User: The target is PTS sugar transporter subunit IIA from Lactobacillaceae.

Target sequence: MKDYETRDNLFRSICNELENKHVIKKNFVEQLEEREKVSSTAFGRVAIPHSLQMDALKTQGYIALSPKGIKWGDNENEVNLVFLLAVNKNNKSSYRNIFDDLSQIAVDPKNIVLLIHTKTYKEFIDKLASLL

Starting nanobody, numbered sequentially along the chain: QVQLQESGGGLVQAGGSLRLSCAASGTSLSSLLSGWYRQAPGKEREFVATILRLGLTNYADSVKGRFTISRDNAKNTVYLQMNSLKPEDTAVYYCAVEDFDGLLKFYWGQGTQVTVSS

Advisor: Every structure and binding outcome here comes from computation rather than experiment.

User: The first step is N58W/E98L. Binder Asn58 in CDR2 hydrogen-bonds to the target's Ala42 backbone and rests against its Phe43. Binder Glu98 in CDR3 forms a salt bridge with target Arg35 and a hydrogen bond with His50. What happens?

Advisor: The pair is predicted to impair binding severely, and the nanobody cannot be placed reliably. Hydrophobic replacements probably forfeit those polar bonds, though neither mutation can be blamed alone. The starting sequence remains the working design.

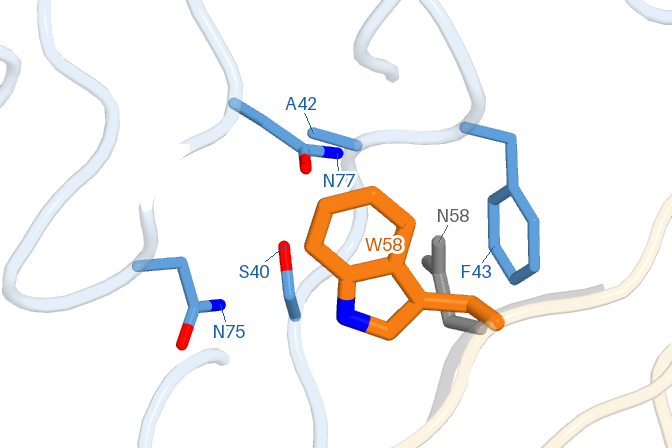
N58W is overlaid on the earlier pose near target Ala42 and Phe43, with the old side chain gray, the new one orange and target residues blue. Here and below, any dashes link polar atoms that lie close in one sampled model; a bond that most other predictions lack is treated as absent in the text.

User: What about G102D/L104I in CDR3? Binder Gly102 makes a backbone hydrogen bond with target Ser93, while Leu104 sits against the target's His50, Met54, Val87 and Tyr95.

Advisor: This is predicted to improve binding, and both mutations enter the working design. Asp102 only grazes target Ser93, Ser94 and Tyr95, and Ile104 keeps all of leucine's partners except Val87. Binder Asp101 loses its hydrogen bond to target Ser94, but binder Phe100 gains a backbone bond to target Arg96. The loop may settle more favorably, through either mutation or both.

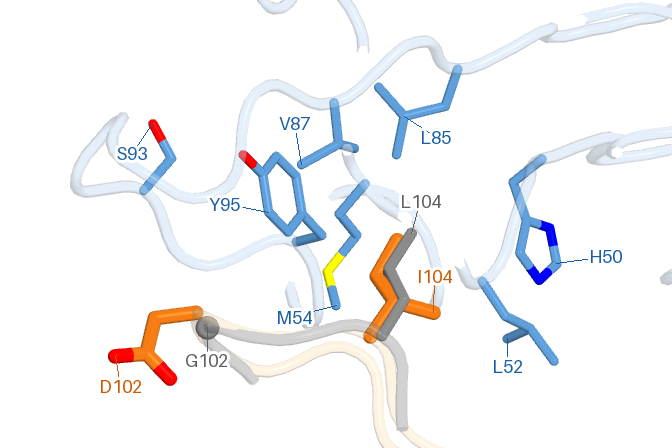
G102D and L104I are shown with target His50, Met54, Val87, Ser93 and Tyr95.

User: Binder Leu32 in CDR1 just brushes target Phe99. What does L32I do?

Advisor: The predicted effect is neutral, so Leu32 stays. Isoleucine makes only glancing contact with target Arg96 and Phe99, which suggests that neither isomer contributes much.

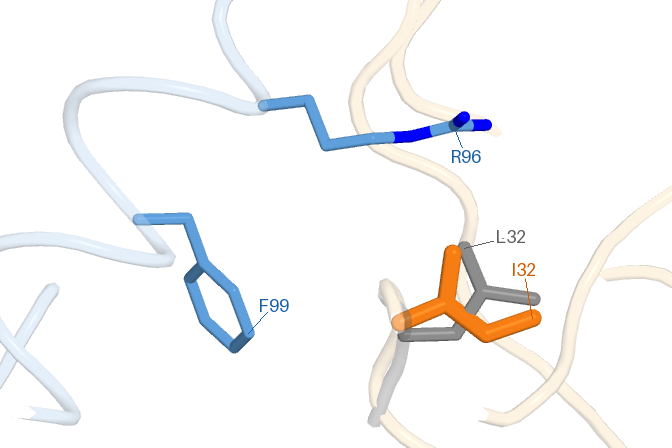
L32I appears beside target Arg96 and Phe99.

User: And T50I? Binder Thr50 in CDR2 lightly touches target Ser39 and Phe43.

Advisor: This variant is expected to be a much weaker binder. Ile50 does press against target Phe43, but binder Leu33 loses that contact, and binder Phe47 and Leu54 part from target Ser39 and Val107, respectively. Binder Arg53 also approaches the like-charged target Arg96. The added bulk may unseat the surrounding interface.

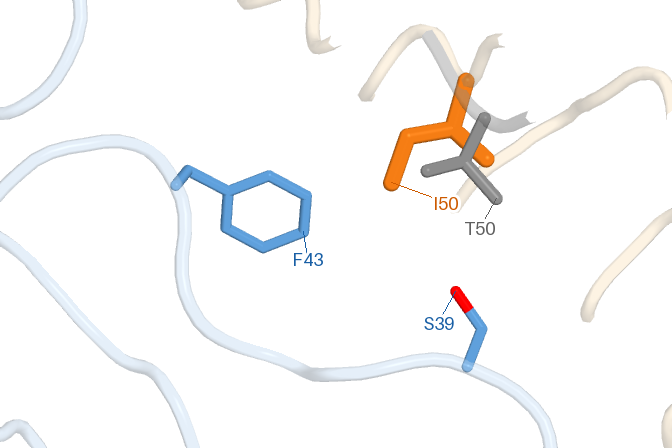
T50I is shown with target Ser39 and Phe43.

User: Binder Leu103 in CDR3 lies against target Met54. How does L103R fare?

Advisor: The predicted effect is strongly negative. Arginine scarcely reaches Met54, and CDR2 loses contacts with target Ala106 and Val107. The salt bridge to target Arg96 passes from binder Asp99 to Asp101. A charged side chain is probably a poorer partner than leucine for the nonpolar methionine.

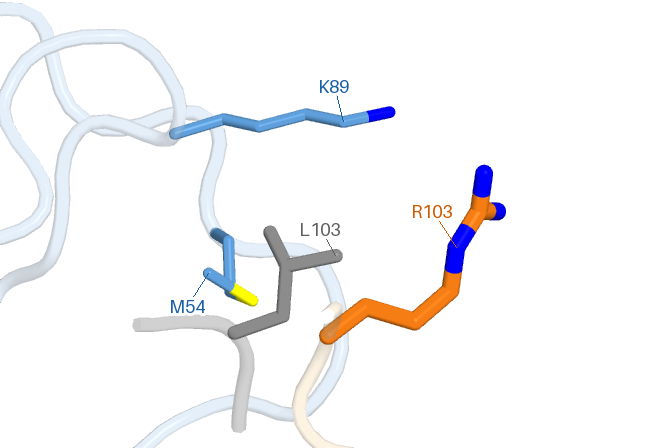
L103R is drawn with target Met54 and Lys89.

User: What of D101S? Binder Asp101 in CDR3 leans on target Arg96.

Advisor: It is predicted to impair binding. Serine keeps only faint contact with Arg96, and binder Phe100 loses its backbone hydrogen bonds to target Tyr95 and Arg96. Aspartate may help hold the loop where those bonds can form.

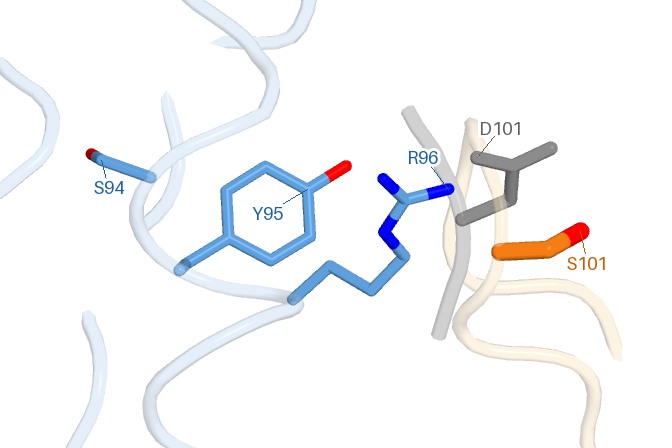
D101S appears with target Ser94, Tyr95 and Arg96.

User: Binder Leu56 in CDR2 nestles among target Phe43, Ala106 and Val107. What follows from L56N?

Advisor: A much weaker binder is expected. No dependable bound arrangement emerges, so new contacts are unknown. Asparagine is near leucine in size but polar, and likely suits this hydrophobic patch poorly.

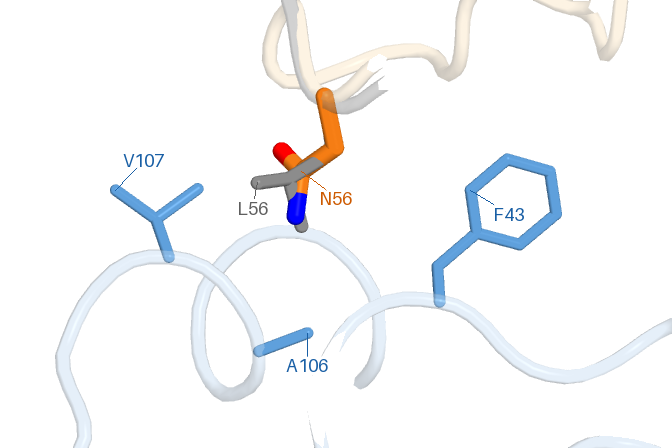
L56N is overlaid on the earlier pose beside target Phe43, Ala106 and Val107.

User: Next is N58L/I104L. Binder Asn58 bonds to the target's Ala42 backbone and touches Phe43, while binder Ile104 contacts target His50, Met54 and Tyr95. What is predicted?

Advisor: The predicted effect is very negative, with no trustworthy model of the complex. The starting design accommodates Leu104, so suspicion falls on position 58, where leucine cannot make a side-chain hydrogen bond. This step does not isolate that cause, however.

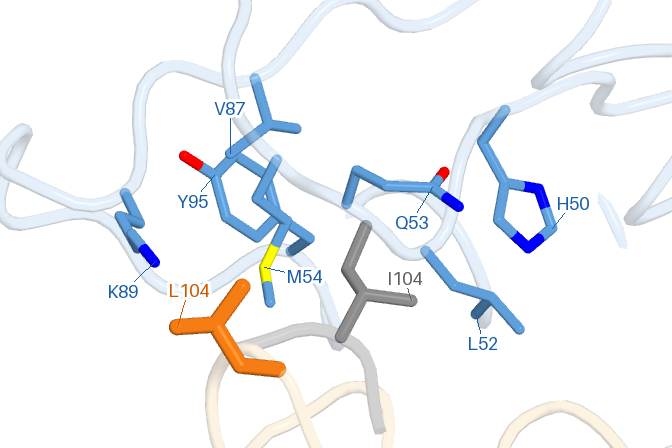
I104L is overlaid on the earlier pose near target His50, Met54, Val87 and Tyr95.

User: How about I104W/F106Y in CDR3? Ile104 meets target His50, Met54 and Tyr95, and binder Phe106 rests on the target's Arg35, Val38 and Leu52.

Advisor: Together they are predicted to impair binding greatly, leaving the nanobody's position uncertain. Tryptophan may be too large for its site, or tyrosine's hydroxyl may be buried without a partner.

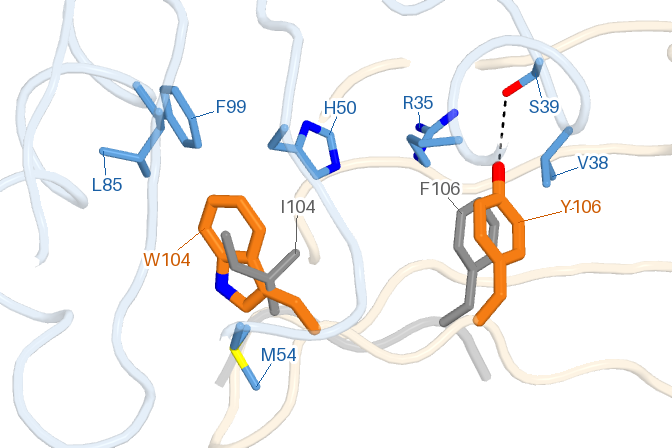
I104W and F106Y are shown with target Arg35, Val38, His50 and Met54.

User: And L52F/F106E? The binder's own Leu52, in CDR2, contacts target Phe43 and Phe99, while Phe106 lies on target Arg35, Val38 and Leu52.

Advisor: This design is expected to be a far weaker binder, and its contacts cannot be assigned reliably. Phenylalanine might crowd the target's aromatic rings, while glutamate would bring charge to a partly nonpolar surface. Either could be responsible.

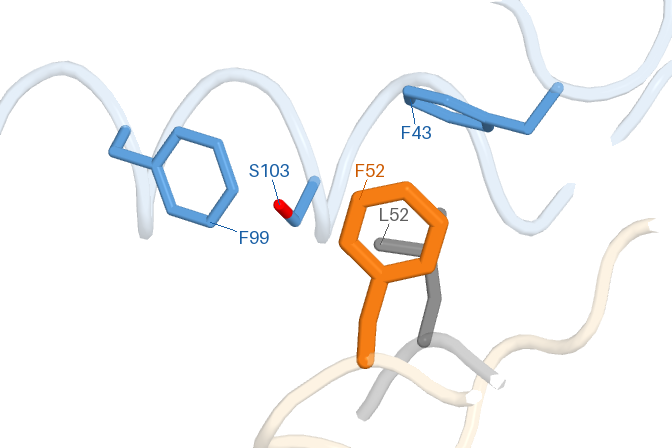
Binder L52F appears with target Phe43, Phe99 and Ser103.

User: In CDR2, Leu54 touches target Gln104 and Val107, while binder Thr57 has no consistent target contact. What does L54V/T57I do?

Advisor: Predicted binding is essentially unchanged, and neither mutation is kept. Val54 contacts target Ser103 and Val107, and Ile57 skims target Phe43. This looks like an even exchange of contacts.

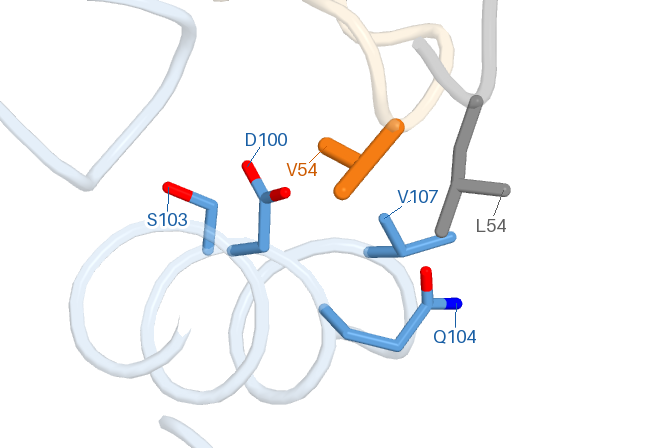
L54V is drawn with target Ser103, Gln104 and Val107.

User: What about N58E/I104L? Again, binder Asn58 engages target Ala42 and Phe43, and Ile104 meets target His50, Met54 and Tyr95.

Advisor: The pair is predicted to impair binding sharply, and no convincing pose results. Glutamate cannot donate a hydrogen bond as asparagine can. Every replacement of Asn58 so far fares badly, hinting that its small amide matters, although each comes with a second mutation.

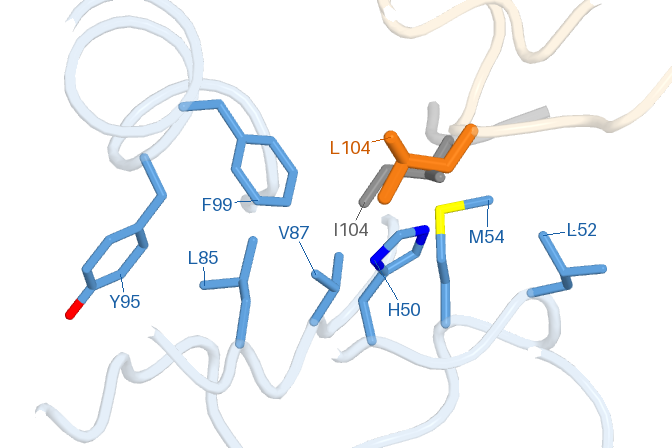
I104L is shown among target His50, Met54, Val87 and Tyr95.

User: Binder Phe100 in CDR3 contacts target His50, Tyr95, Arg96 and Phe99, with backbone hydrogen bonds to Tyr95 and Arg96. What happens with F100R?

Advisor: The predicted effect is large and negative, with no reliable placement on the target. Arginine probably sacrifices aromatic packing while bringing positive charge near target Arg96.

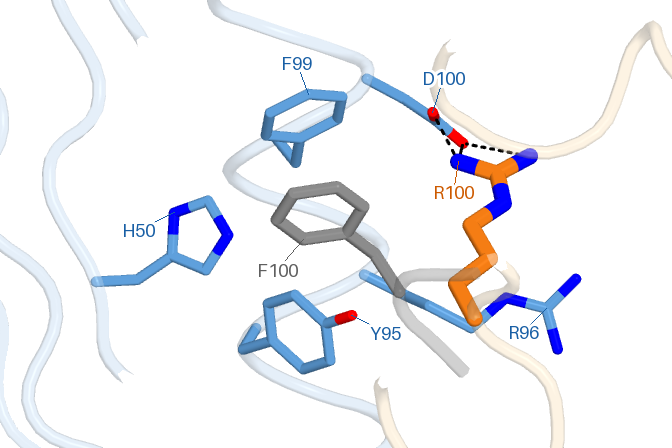
F100R appears with target His50, Tyr95, Arg96 and Phe99.

User: And F100T, replacing the same ring amid target His50, Tyr95, Arg96 and Phe99?

Advisor: This too is expected to be a much weaker binder. Threonine touches target Tyr95 and hydrogen-bonds to Arg96, but no longer reaches His50 or Phe99. Target Arg96 also loses its salt bridge with binder Asp99 and its packing with Asp101. A small polar residue apparently cannot fill the ring's space.

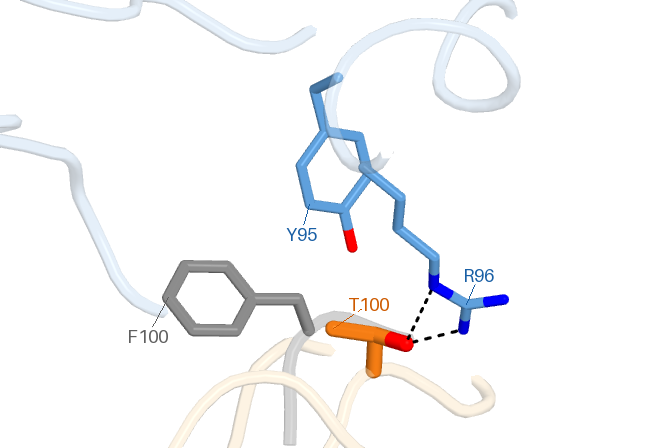
F100T is shown near target Tyr95 and Arg96, with the old binder overlaid on the new pose.

User: Binder Leu54 sits against target Gln104 and Val107. How does L54F fare?

Advisor: It is expected to give a stronger binder, and Phe54 joins the working design. The ring contacts target Ser103 and Gln104, giving up Val107. Valine also reaches Ser103 with no gain for its design, so the benefit may come from laying a broader nonpolar face on this target helix.

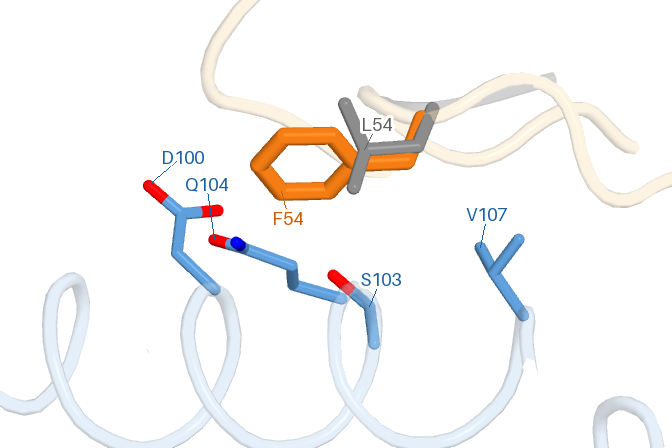
L54F is drawn beside target Ser103, Gln104 and Val107.

User: What does L56V/F106P do? Binder Leu56 contacts target Phe43, Ala106 and Val107, and binder Phe106 contacts target Arg35, Val38 and Leu52.

Advisor: The combination is predicted to impair binding heavily, and the bound geometry is unresolved. Both replacements offer less nonpolar surface, and proline might also distort CDR3. Their effects cannot be separated.

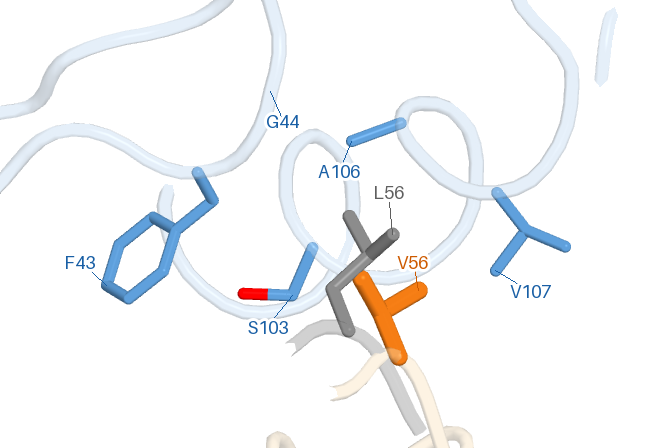
L56V appears with target Phe43, Ala106 and Val107.

User: And T27E/F54Q? Binder Thr27 in CDR1 grazes target Arg96, while Phe54 lies on target Ser103 and Gln104.

Advisor: The predicted effect is negative. Glu27 finds no steady partner on the target. Gln54 retains both of the ring's contacts and adds a hydrogen bond to target Asp100, so the contacts alone do not explain the decline.

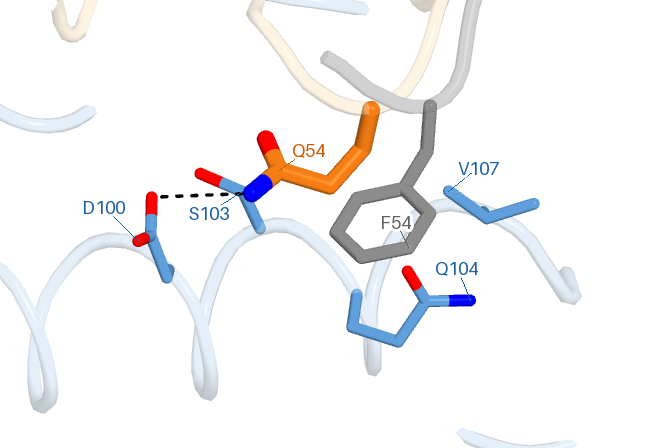
F54Q is shown with target Asp100, Ser103 and Gln104.

User: Binder Ser31 in CDR1 brushes target Arg96 and Asp100, and Leu103 rests on target Met54. What about S31P/L103K?

Advisor: A weaker binder is expected, so the working design stands. Pro31 has no stable target contact, while Lys103 still touches Met54. Binder Leu32 gains contacts with target Ile48 and Phe99, but binder Phe100 loses its backbone bonds to the target, and Ile104 leaves target Tyr95. Either mutation might shift how CDR3 sits.

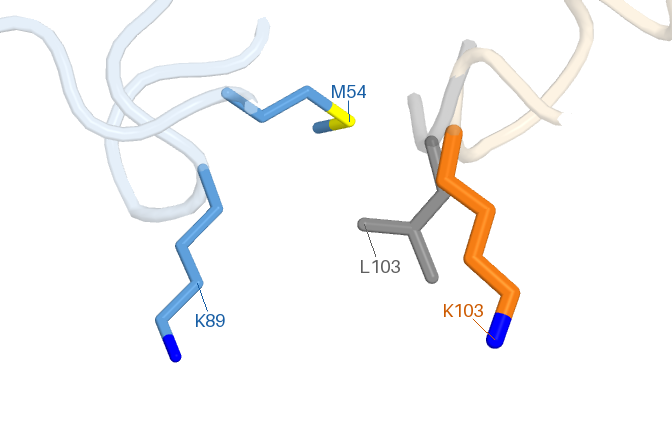
L103K is drawn beside target Met54 and Lys89.

User: Which design is best overall?

Advisor: The one carrying L54F/G102D/L104I. It is expected to be a much stronger binder than the start, with moderate confidence in its modelled interface.

Final sequence: QVQLQESGGGLVQAGGSLRLSCAASGTSLSSLLSGWYRQAPGKEREFVATILRFGLTNYADSVKGRFTISRDNAKNTVYLQMNSLKPEDTAVYYCAVEDFDDLIKFYWGQGTQVTVSS

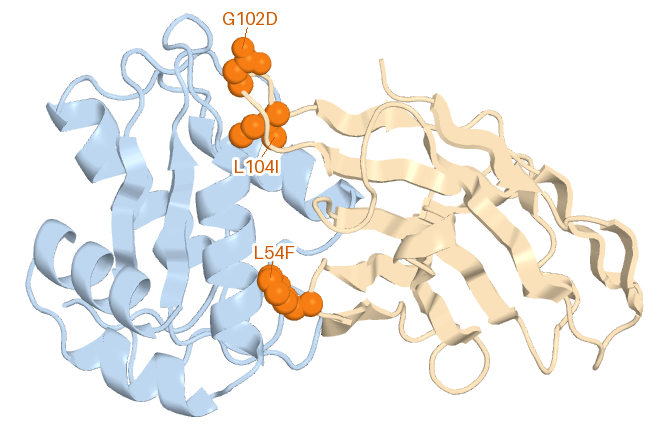
The whole final complex shows the target in pale blue and the binder in pale orange, with the side chains changed by L54F/G102D/L104I as orange spheres.

User: What does this target want from a binder?

Advisor: The predictions favor well-fitted hydrophobic side chains flanked by polar bonds. In CDR3, that means aromatic Phe100 against target His50, Tyr95 and Phe99, with its backbone bonded to the target and Asp101 alongside. Nonpolar Leu103 and Ile104 cover target Met54, though Ile104 is supported only together with Asp102.

In CDR2, they favor Phe54 on target Ser103 and Gln104, and hydrophobic Leu56 among target Phe43, Ala106 and Val107. The binder's nonpolar Leu52 and Phe106, amide Asn58 and acidic Glu98 also seem worth keeping, on the evidence of paired mutations. Binder Arg53 and Asp99 form salt bridges with target Asp100 and Arg96, respectively, and framework aromatics cover target Val38 and Ser39, but these positions are untested.

The predictions argue against polar residues at binder positions 56 and 100, positive charge at 103 and extra bulk at 50. A new contact is unlikely to help if it costs the surrounding packing or the backbone bonds of Phe100.